# Editing a nanobody against an EfeO-type cupredoxin-like protein

The starting design is a 123-residue nanobody that sets its CDR2 and CDR3 loops against a strand and nearby loops of its target, an EfeO-type cupredoxin-like domain-containing protein from Alphaproteobacteria. All structures and binding outcomes here are computed, not measured.

Target sequence: MPLSRRQFLLAASIAPFSAGLATSANATTTHEVSIEGFAFSPASLSIAAGDTVTFTNNDAAPHTATAQSAGLDTGTLNSGDSESLTFNTPGTFAYRCRFHPAMRGTVTVT

Starting nanobody: QVQLQESGGGLVQAGGSLRLSCTTSGRLSDTYYVSWFRQAPGEEREFVGAIRLSSGRTDYADSVKGRFTISRDNAKNTFYLQMNSLKTEDTAVYYCAATNDFLYRYEDRYKYWGQGTQVTVSS

Predicted structure:
């Protein structure tokens, strides 16, 4: 018995669909964040648990991606340096450059 | 699958030095940390230090900073914990472990562990 949304909420028995959320672990993805013009690009990034983020400094000035209380830290990236961090824990991680506190970014892990 | 094996534990006088080794049986990618943890009797297992394989950067718990040093051999399959100026409070079972998670200070992020080696520091 298919139900339209308009009809009622009580027959959401479509749910027996194993929701694809039981998807097996697929190959993890590497995402790129460029640091240039004293900014993180993209400034907001959504990733899956197990994915990796590579931060690359394309400025002449040194930068970091650091979230002190969360233990997130690339360390100092000089011009042309890259560092990768793997995020296995769901959550929201707001970070900034230690040298330039106005430089902010966020990784959301689901 | 990676296996880790610690060695080099023993009895040492306070103020002395000891070097622990951790040998890996498989190759770890450069995205990994190799870390040392320790567990004193009746205590939770605590972080001691880590080395990032891609860069060689190290990080240490405050209680050991300046006294302990982590290094990697040229063959890249053995990691060392050099422990200097040992105190009786350093008495514990020491474990090496590996993770690719940036939350490397937290033991629950580690799936590869050695069996541990006992270090006893006598006064």
């Amino acid at each position: 018995m298919p139900l339209s949304r308009r009809q009622f909420l009580l027959a959401a028995s479509i749910a027996p669909f194993s929701a694809g959320l039981a998807t097996s672990a697929n190959a993890t993805t590497t995402h790129e964040v460029s640091i240039e013009g004293f900014a993180f690009s993209p400034a907001s990034l959504s990733i899956a648990a197990g994915d990796t983020v590579t931060f690359t400094n394309n400025d002449a000035a040194p930068h970091t991606a650091t979230a002190q209380s969360a233990g997130l830290d690339t360390g100092t990236l000089n011009s042309g340096d890259s560092e990768s961090l793997t995020f296995n824990t769901p959550g929201t991680f707001a970070y900034r450059c230690r040298f330039h506190p106005a430089m902010r970014g966020t990784v959301t892990v689901t | 699958q990676v296996q880790l094996q610690e060695s080099g534990g023993g009895l040492v006088q306070a103020g002395g030095s000891l070097r622990l080794s951790c040998t890996t049986s498989g190759r770890l990618s450069d995205t990994y940390y190799v870390s040392w943890f320790r567990q004193a009797p009746g205590e939770e297992r605590e972080f001691v230090g880590a080395i990032r394989l891609s860069s060689g950067r190290t990080d240490y718990a405050d209680s050991v900073k300046g006294r302990f040093t982590i290094s990697r051999d040229n063959a890249k399959n053995t990691f060392y914990l050099q422990m200097n100026s040992l105190k009786t409070e350093d008495t514990a079972v020491y474990y090496c472990a590996a993770t690719n998670d940036f939350l490397y200070r937290y033991e629950d992020r580690y799936k590869y562990w050695g069996q541990g080696t006992q270090v006893t520091v006598s006064s």

Residues are numbered sequentially along each chain, not by an antibody scheme.

In CDR2, Arg52 forms a salt bridge with target Glu83 and a hydrogen bond to the backbone of target Ser84, while Ser54 hydrogen-bonds to the same glutamate. In CDR3, Asn100 and Asp101 hydrogen-bond to target Asn88, Phe102 lies against a hydrophobic patch, and Arg109 hydrogen-bonds to target Thr89.

Each variant is built from, and compared with, the best design so far, called the reference.

## Aspartate 101 to tyrosine

As I read the prediction, aspartate 101 to tyrosine is a large loss for binding. In the reference, this CDR3 aspartate rests against Asn88 in a target loop and hydrogen-bonds to it. Tyrosine replaces a compact, charged acceptor with a bulky ring, which may not fit there. The variant has no reliable pose, so its contacts are unknown.

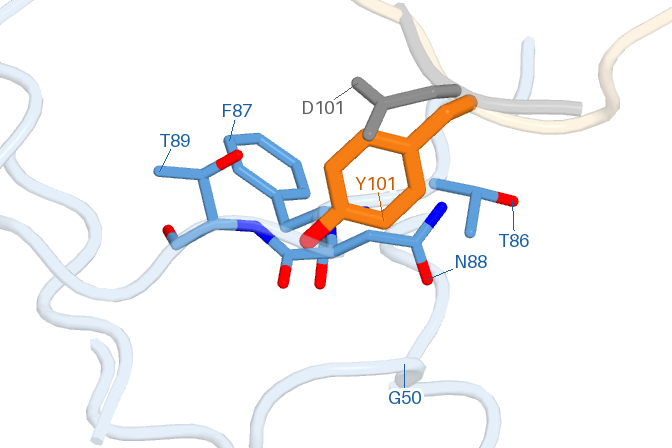
Aspartate 101 to tyrosine, overlaid on the reference pose near target Thr86, Asn88 and Thr89, with the old side chain gray, the new one orange and target residues blue. In every panel, a dashed line is a polar contact in that particular model; the description keeps to bonds found in a majority of the models.

## Aspartate 101 to glycine

The aspartate 101 to glycine variant is predicted to perform far worse than the reference. It cannot be placed confidently on the target. Glycine adds no bulk, so the likelier causes are the missing side-chain bond to target Asn88 and a floppier loop.

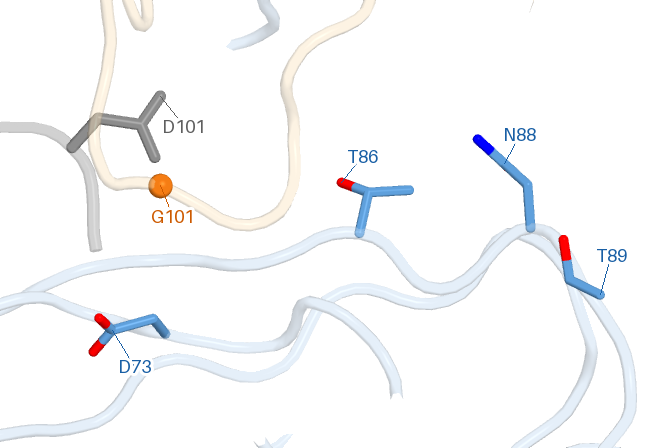
Aspartate 101 to glycine, with target Thr86, Asn88 and Thr89.

## Leucine 103 to phenylalanine

The expected effect of leucine 103 to phenylalanine on affinity is detrimental. This CDR3 leucine only grazes target Ala70, in a helix, and Thr89. A larger, rigid ring may crowd that spot, though the variant's placement is too uncertain to confirm it.

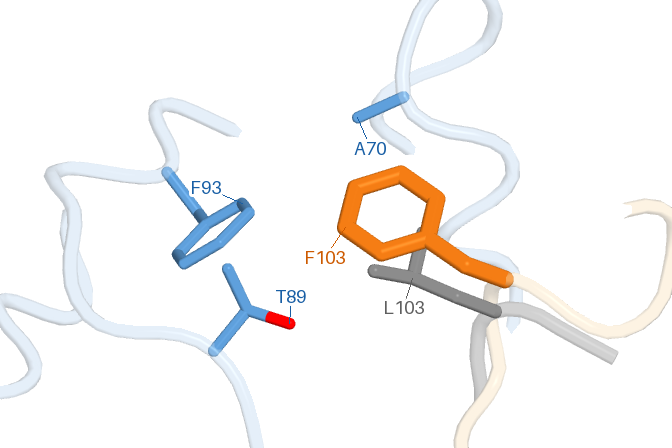
Leucine 103 to phenylalanine, near target Ala70, Thr89 and Phe93.

## Phenylalanine 102 to leucine

I read phenylalanine 102 to leucine as a predicted loss for binding. The CDR3 ring nestles against target Gly71, Leu72, Leu85, Phe87 and Phe93, while the residue's backbone hydrogen-bonds to that of target Thr86. No dependable pose emerges with leucine, which is still hydrophobic but probably covers the patch less fully.

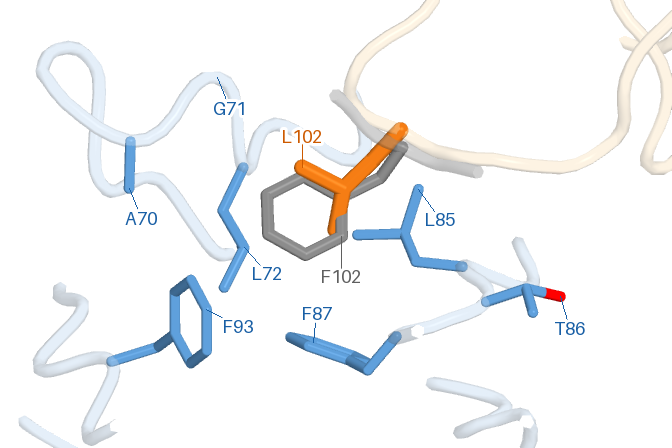
Phenylalanine 102 to leucine, among target Leu72, Leu85, Phe87 and Phe93.

## Phenylalanine 102 to proline

Against the target, the phenylalanine 102 to proline variant is modelled as far worse than the reference. Its binding geometry is unresolved, but chemistry suggests a double cost. Proline gives up the aromatic surface, and it also constrains the backbone and removes its amide hydrogen, endangering the pairing with target Thr86.

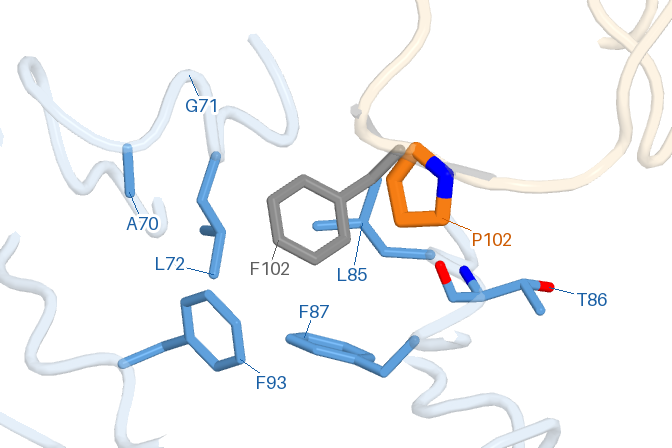
Phenylalanine 102 to proline, overlaid on the reference pose near target Leu85, Thr86 and Phe87.

## Tyrosine 33 to phenylalanine and phenylalanine 102 to leucine

The computed effect of tyrosine 33 to phenylalanine with phenylalanine 102 to leucine is strongly detrimental. Tyr33, in CDR1, brushes target Leu85, part of the patch under the binder's Phe102. The pair yields no trustworthy pose. Since the leucine alone costs less, losing the tyrosine hydroxyl may add harm, although that light contact does not explain why.

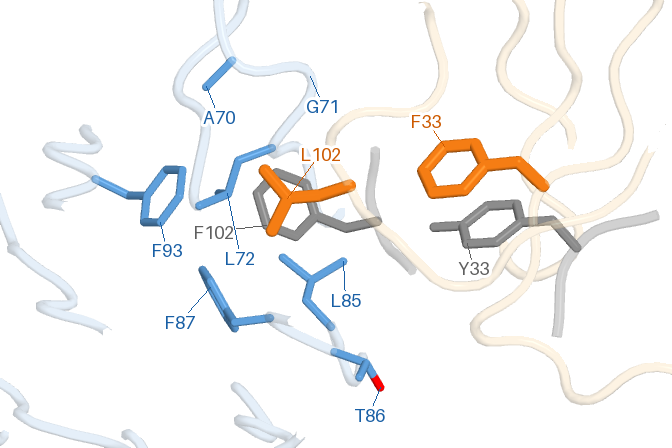
Tyrosine 33 to phenylalanine and phenylalanine 102 to leucine, with target Leu72, Leu85 and Phe87.

## Aspartate 101 to proline

To my eye, aspartate 101 to proline is a large predicted loss. Proline cannot reproduce the side-chain hydrogen bond to target Asn88, and it may distort the backbone beside the binder's Phe102. Without a credible pose, both explanations remain inferences.

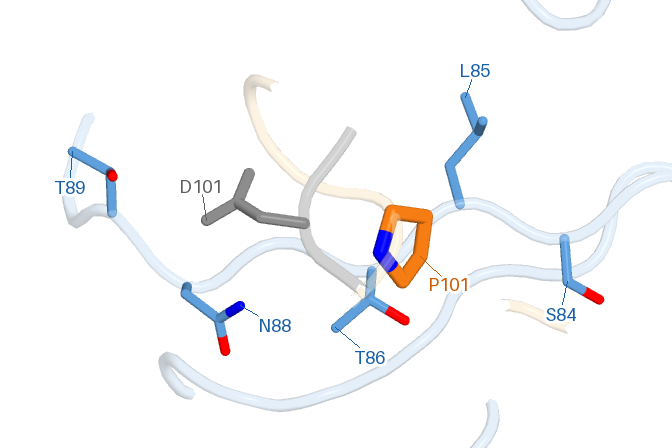
Aspartate 101 to proline, overlaid on the reference pose near target Thr86, Asn88 and Thr89.

## Threonine 31 to asparagine and tyrosine 106 to arginine

The variant combining threonine 31 to asparagine with tyrosine 106 to arginine is predicted to perform better than the reference. Neither original residue touches the target consistently. Afterwards, Asn31 in CDR1 lightly meets target Thr86, while Arg106 in CDR3 still has no stable partner. So little contact hardly explains the gain, and neither edit can be credited alone. Both carry forward into the new reference.

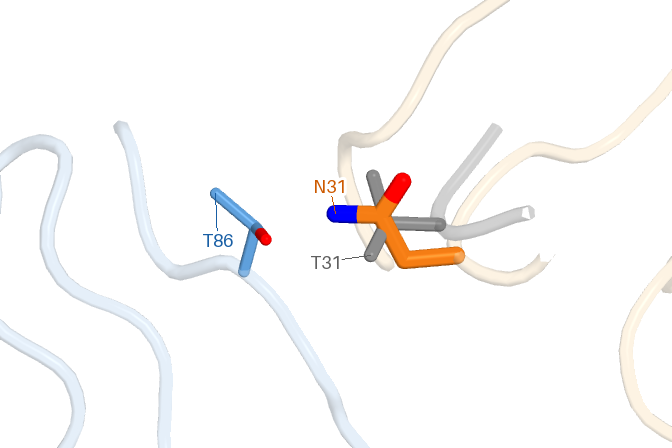
Threonine 31 to asparagine, beside target Thr86.

## Arginine 57 to tyrosine

The expected effect of arginine 57 to tyrosine on affinity is severely detrimental. This CDR2 arginine reaches a target loop, hydrogen-bonding to the backbone of Thr74 and leaning on Gly75. A long, flexible donor suits exposed backbone carbonyls, and a stiff tyrosine probably cannot match that geometry. The variant finds no convincing position.

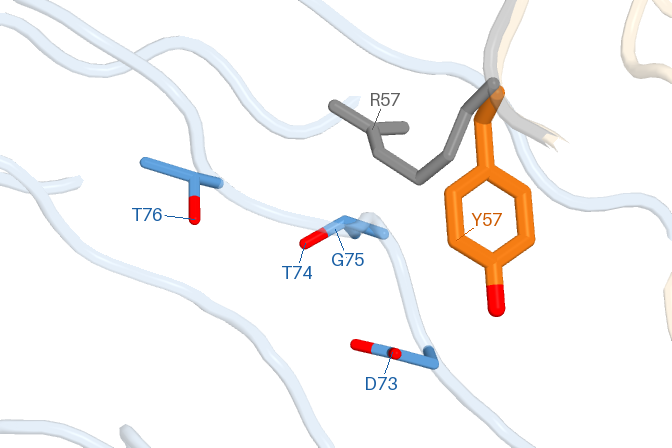
Arginine 57 to tyrosine, overlaid on the reference pose near target Asp73, Thr74 and Gly75.

## Aspartate 101 to lysine and arginine 109 to asparagine

I take aspartate 101 to lysine with arginine 109 to asparagine as a large loss in modelled binding. The original CDR3 residues hydrogen-bond to target Asn88 and Thr89, respectively, and their replacements cannot be located reliably. Given the earlier edits at 101, losing the aspartate could be enough, but the two effects are not separated here.

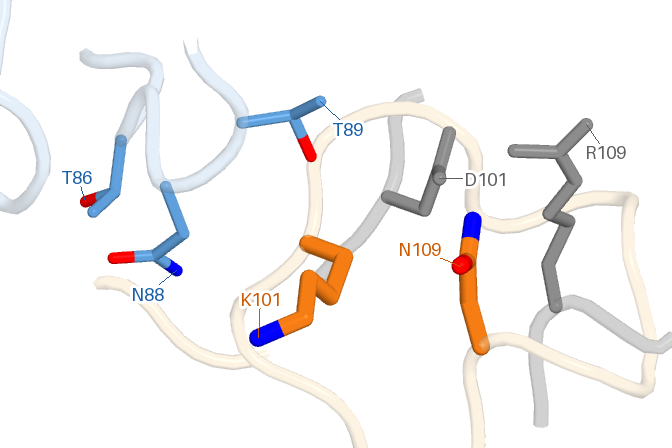
Aspartate 101 to lysine and arginine 109 to asparagine, near target Thr86, Asn88 and Thr89.

## Arginine 109 to leucine

Against the target, the arginine 109 to leucine variant is predicted to outperform the reference. Leucine gives up the hydrogen bond to target Thr89 and only skims that residue. Meanwhile, the binder's Asp101 gains a hydrogen bond to the backbone of target Asn88. Perhaps the shorter, uncharged side chain lets CDR3 settle more favorably against this loop. The edit is kept.

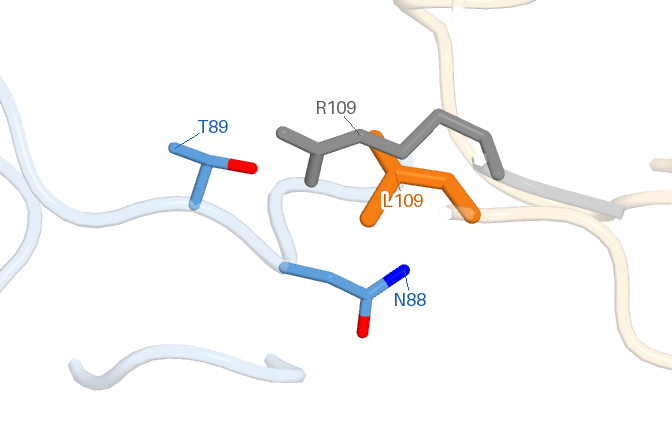
Arginine 109 to leucine, beside target Asn88 and Thr89.

## Serine 54 to histidine and phenylalanine 102 to isoleucine

The computed effect of serine 54 to histidine with phenylalanine 102 to isoleucine is detrimental. In CDR2, His54 keeps the hydrogen bond to target Glu83 and adds packing against it, and the binder's Leu103 now rests on target Thr89. Ile102 retains the backbone bond and most of the hydrophobic patch but loses target Gly71. Poorer coverage without the ring may outweigh the added contacts, though the histidine could also contribute.

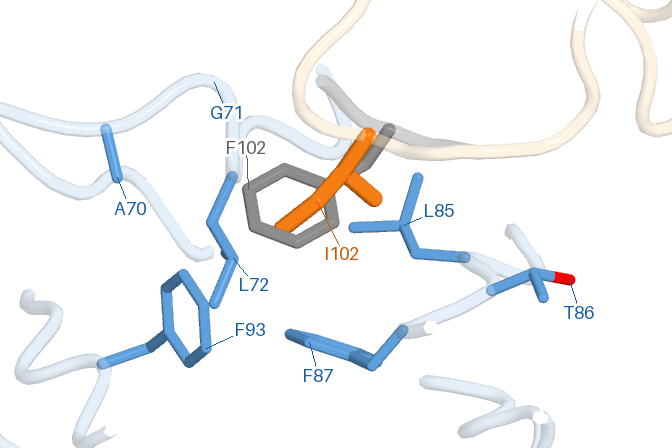
Phenylalanine 102 to isoleucine, among target Gly71, Leu72, Leu85, Phe87 and Phe93.

## Leucine 103 to alanine

The way I see it, leucine 103 to alanine is a predicted gain for binding. Alanine keeps a glancing contact with target Ala70 and drops the one with Thr89. Together with the loss from phenylalanine here, this suggests that room is limited and a small side chain lets the loop sit more comfortably. Alanine joins the reference.

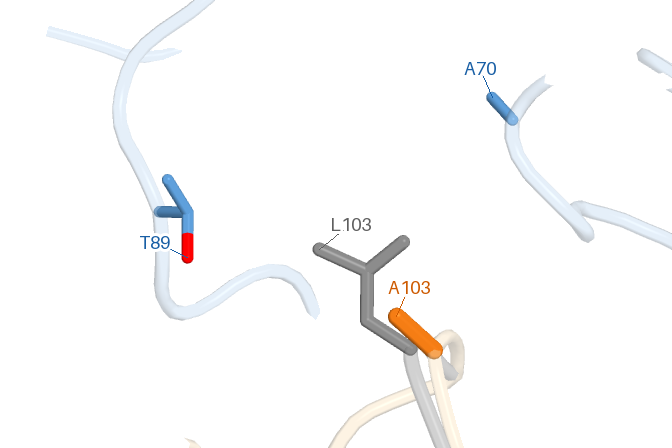
Leucine 103 to alanine, near target Ala70 and Thr89.

## Arginine 106 to glycine

The arginine 106 to glycine variant is expected to perform worse than the reference. In the current reference, Arg106 makes faint contact with target Thr89, whereas glycine makes no lasting contact. That small difference explains little, and extra flexibility in CDR3 may matter more. Arginine stays.

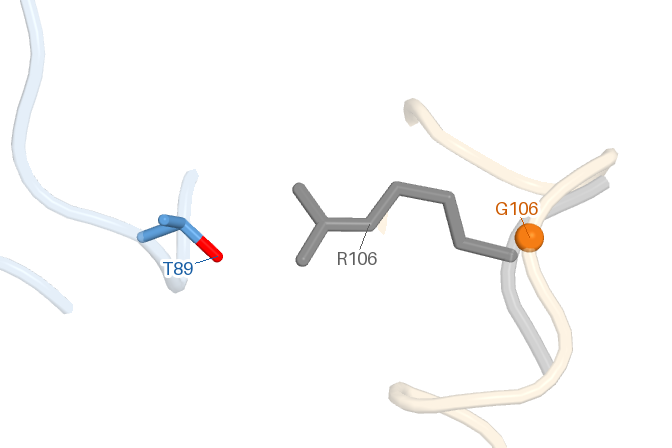
Arginine 106 to glycine, near target Thr89.

## Aspartate 101 to serine

The predicted effect of aspartate 101 to serine on affinity is strongly detrimental. Aspartate now hydrogen-bonds to both the side chain and the backbone of target Asn88, besides lying against it. Serine is polar but shorter and uncharged, so it probably cannot sustain that arrangement. No clear bound pose results.

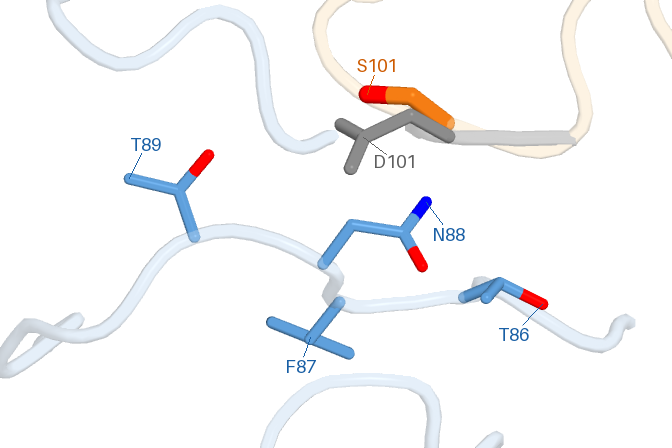
Aspartate 101 to serine, overlaid on the reference pose near target Thr86, Asn88 and Thr89.

## Aspartate 101 to isoleucine

On my reading, aspartate 101 to isoleucine is a large loss in computed binding. Its branched hydrocarbon side chain offers target Asn88 no hydrogen-bond acceptor, and the variant's placement is uncertain. As with the other replacements here, the missing carboxylate is the simplest explanation.

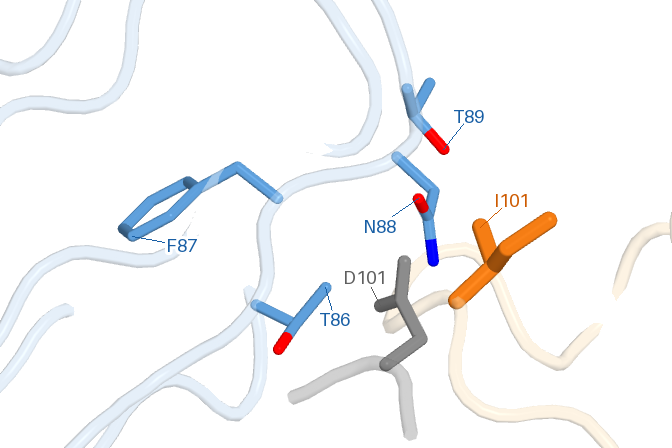
Aspartate 101 to isoleucine, with target Thr86, Phe87, Asn88 and Thr89.

## The resulting design and what the target favors

The best design carries threonine 31 to asparagine, leucine 103 to alanine, tyrosine 106 to arginine and arginine 109 to leucine. It is predicted to bind far better than the start, with moderate confidence in the modelled interface.

Final nanobody: QVQLQESGGGLVQAGGSLRLSCTTSGRLSDNYYVSWFRQAPGEEREFVGAIRLSSGRTDYADSVKGRFTISRDNAKNTFYLQMNSLKTEDTAVYYCAATNDFAYRREDLYKYWGQGTQVTVSS

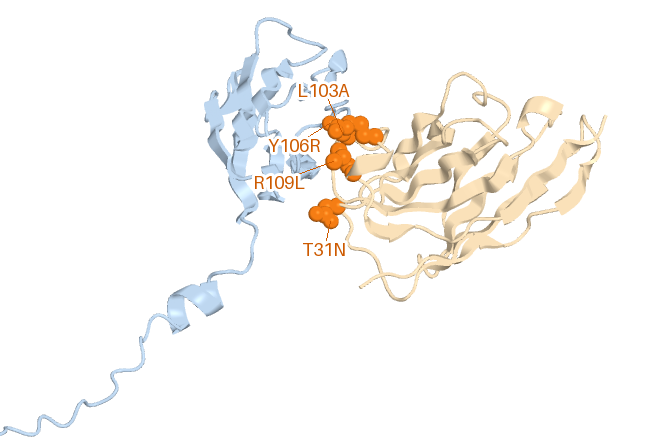
The whole final complex, with the target pale blue, the binder pale orange and the side chains that differ from the start as orange spheres.

The predictions favor two neighboring CDR3 anchors: aspartate at 101 to hydrogen-bond with target Asn88, and phenylalanine at 102 to cover the hydrophobic patch while pairing with the backbone of target Thr86. In CDR2, they favor arginine over tyrosine at 57, where it bonds to the backbone of target Asp73 and Thr74 in the final design. The binder's Arg52 and Ser54 engage target Glu83, and its Asn100 engages target Thr86 and Asn88, though none of the three is tested alone.

Around this core, the predictions favor a small residue at 103, leucine over arginine at 109, and Asn31 together with Arg106. They argue against replacing the aspartate at 101, trading the ring at 102 for an aliphatic side chain or proline, adding bulk at 103, and putting glycine at 106.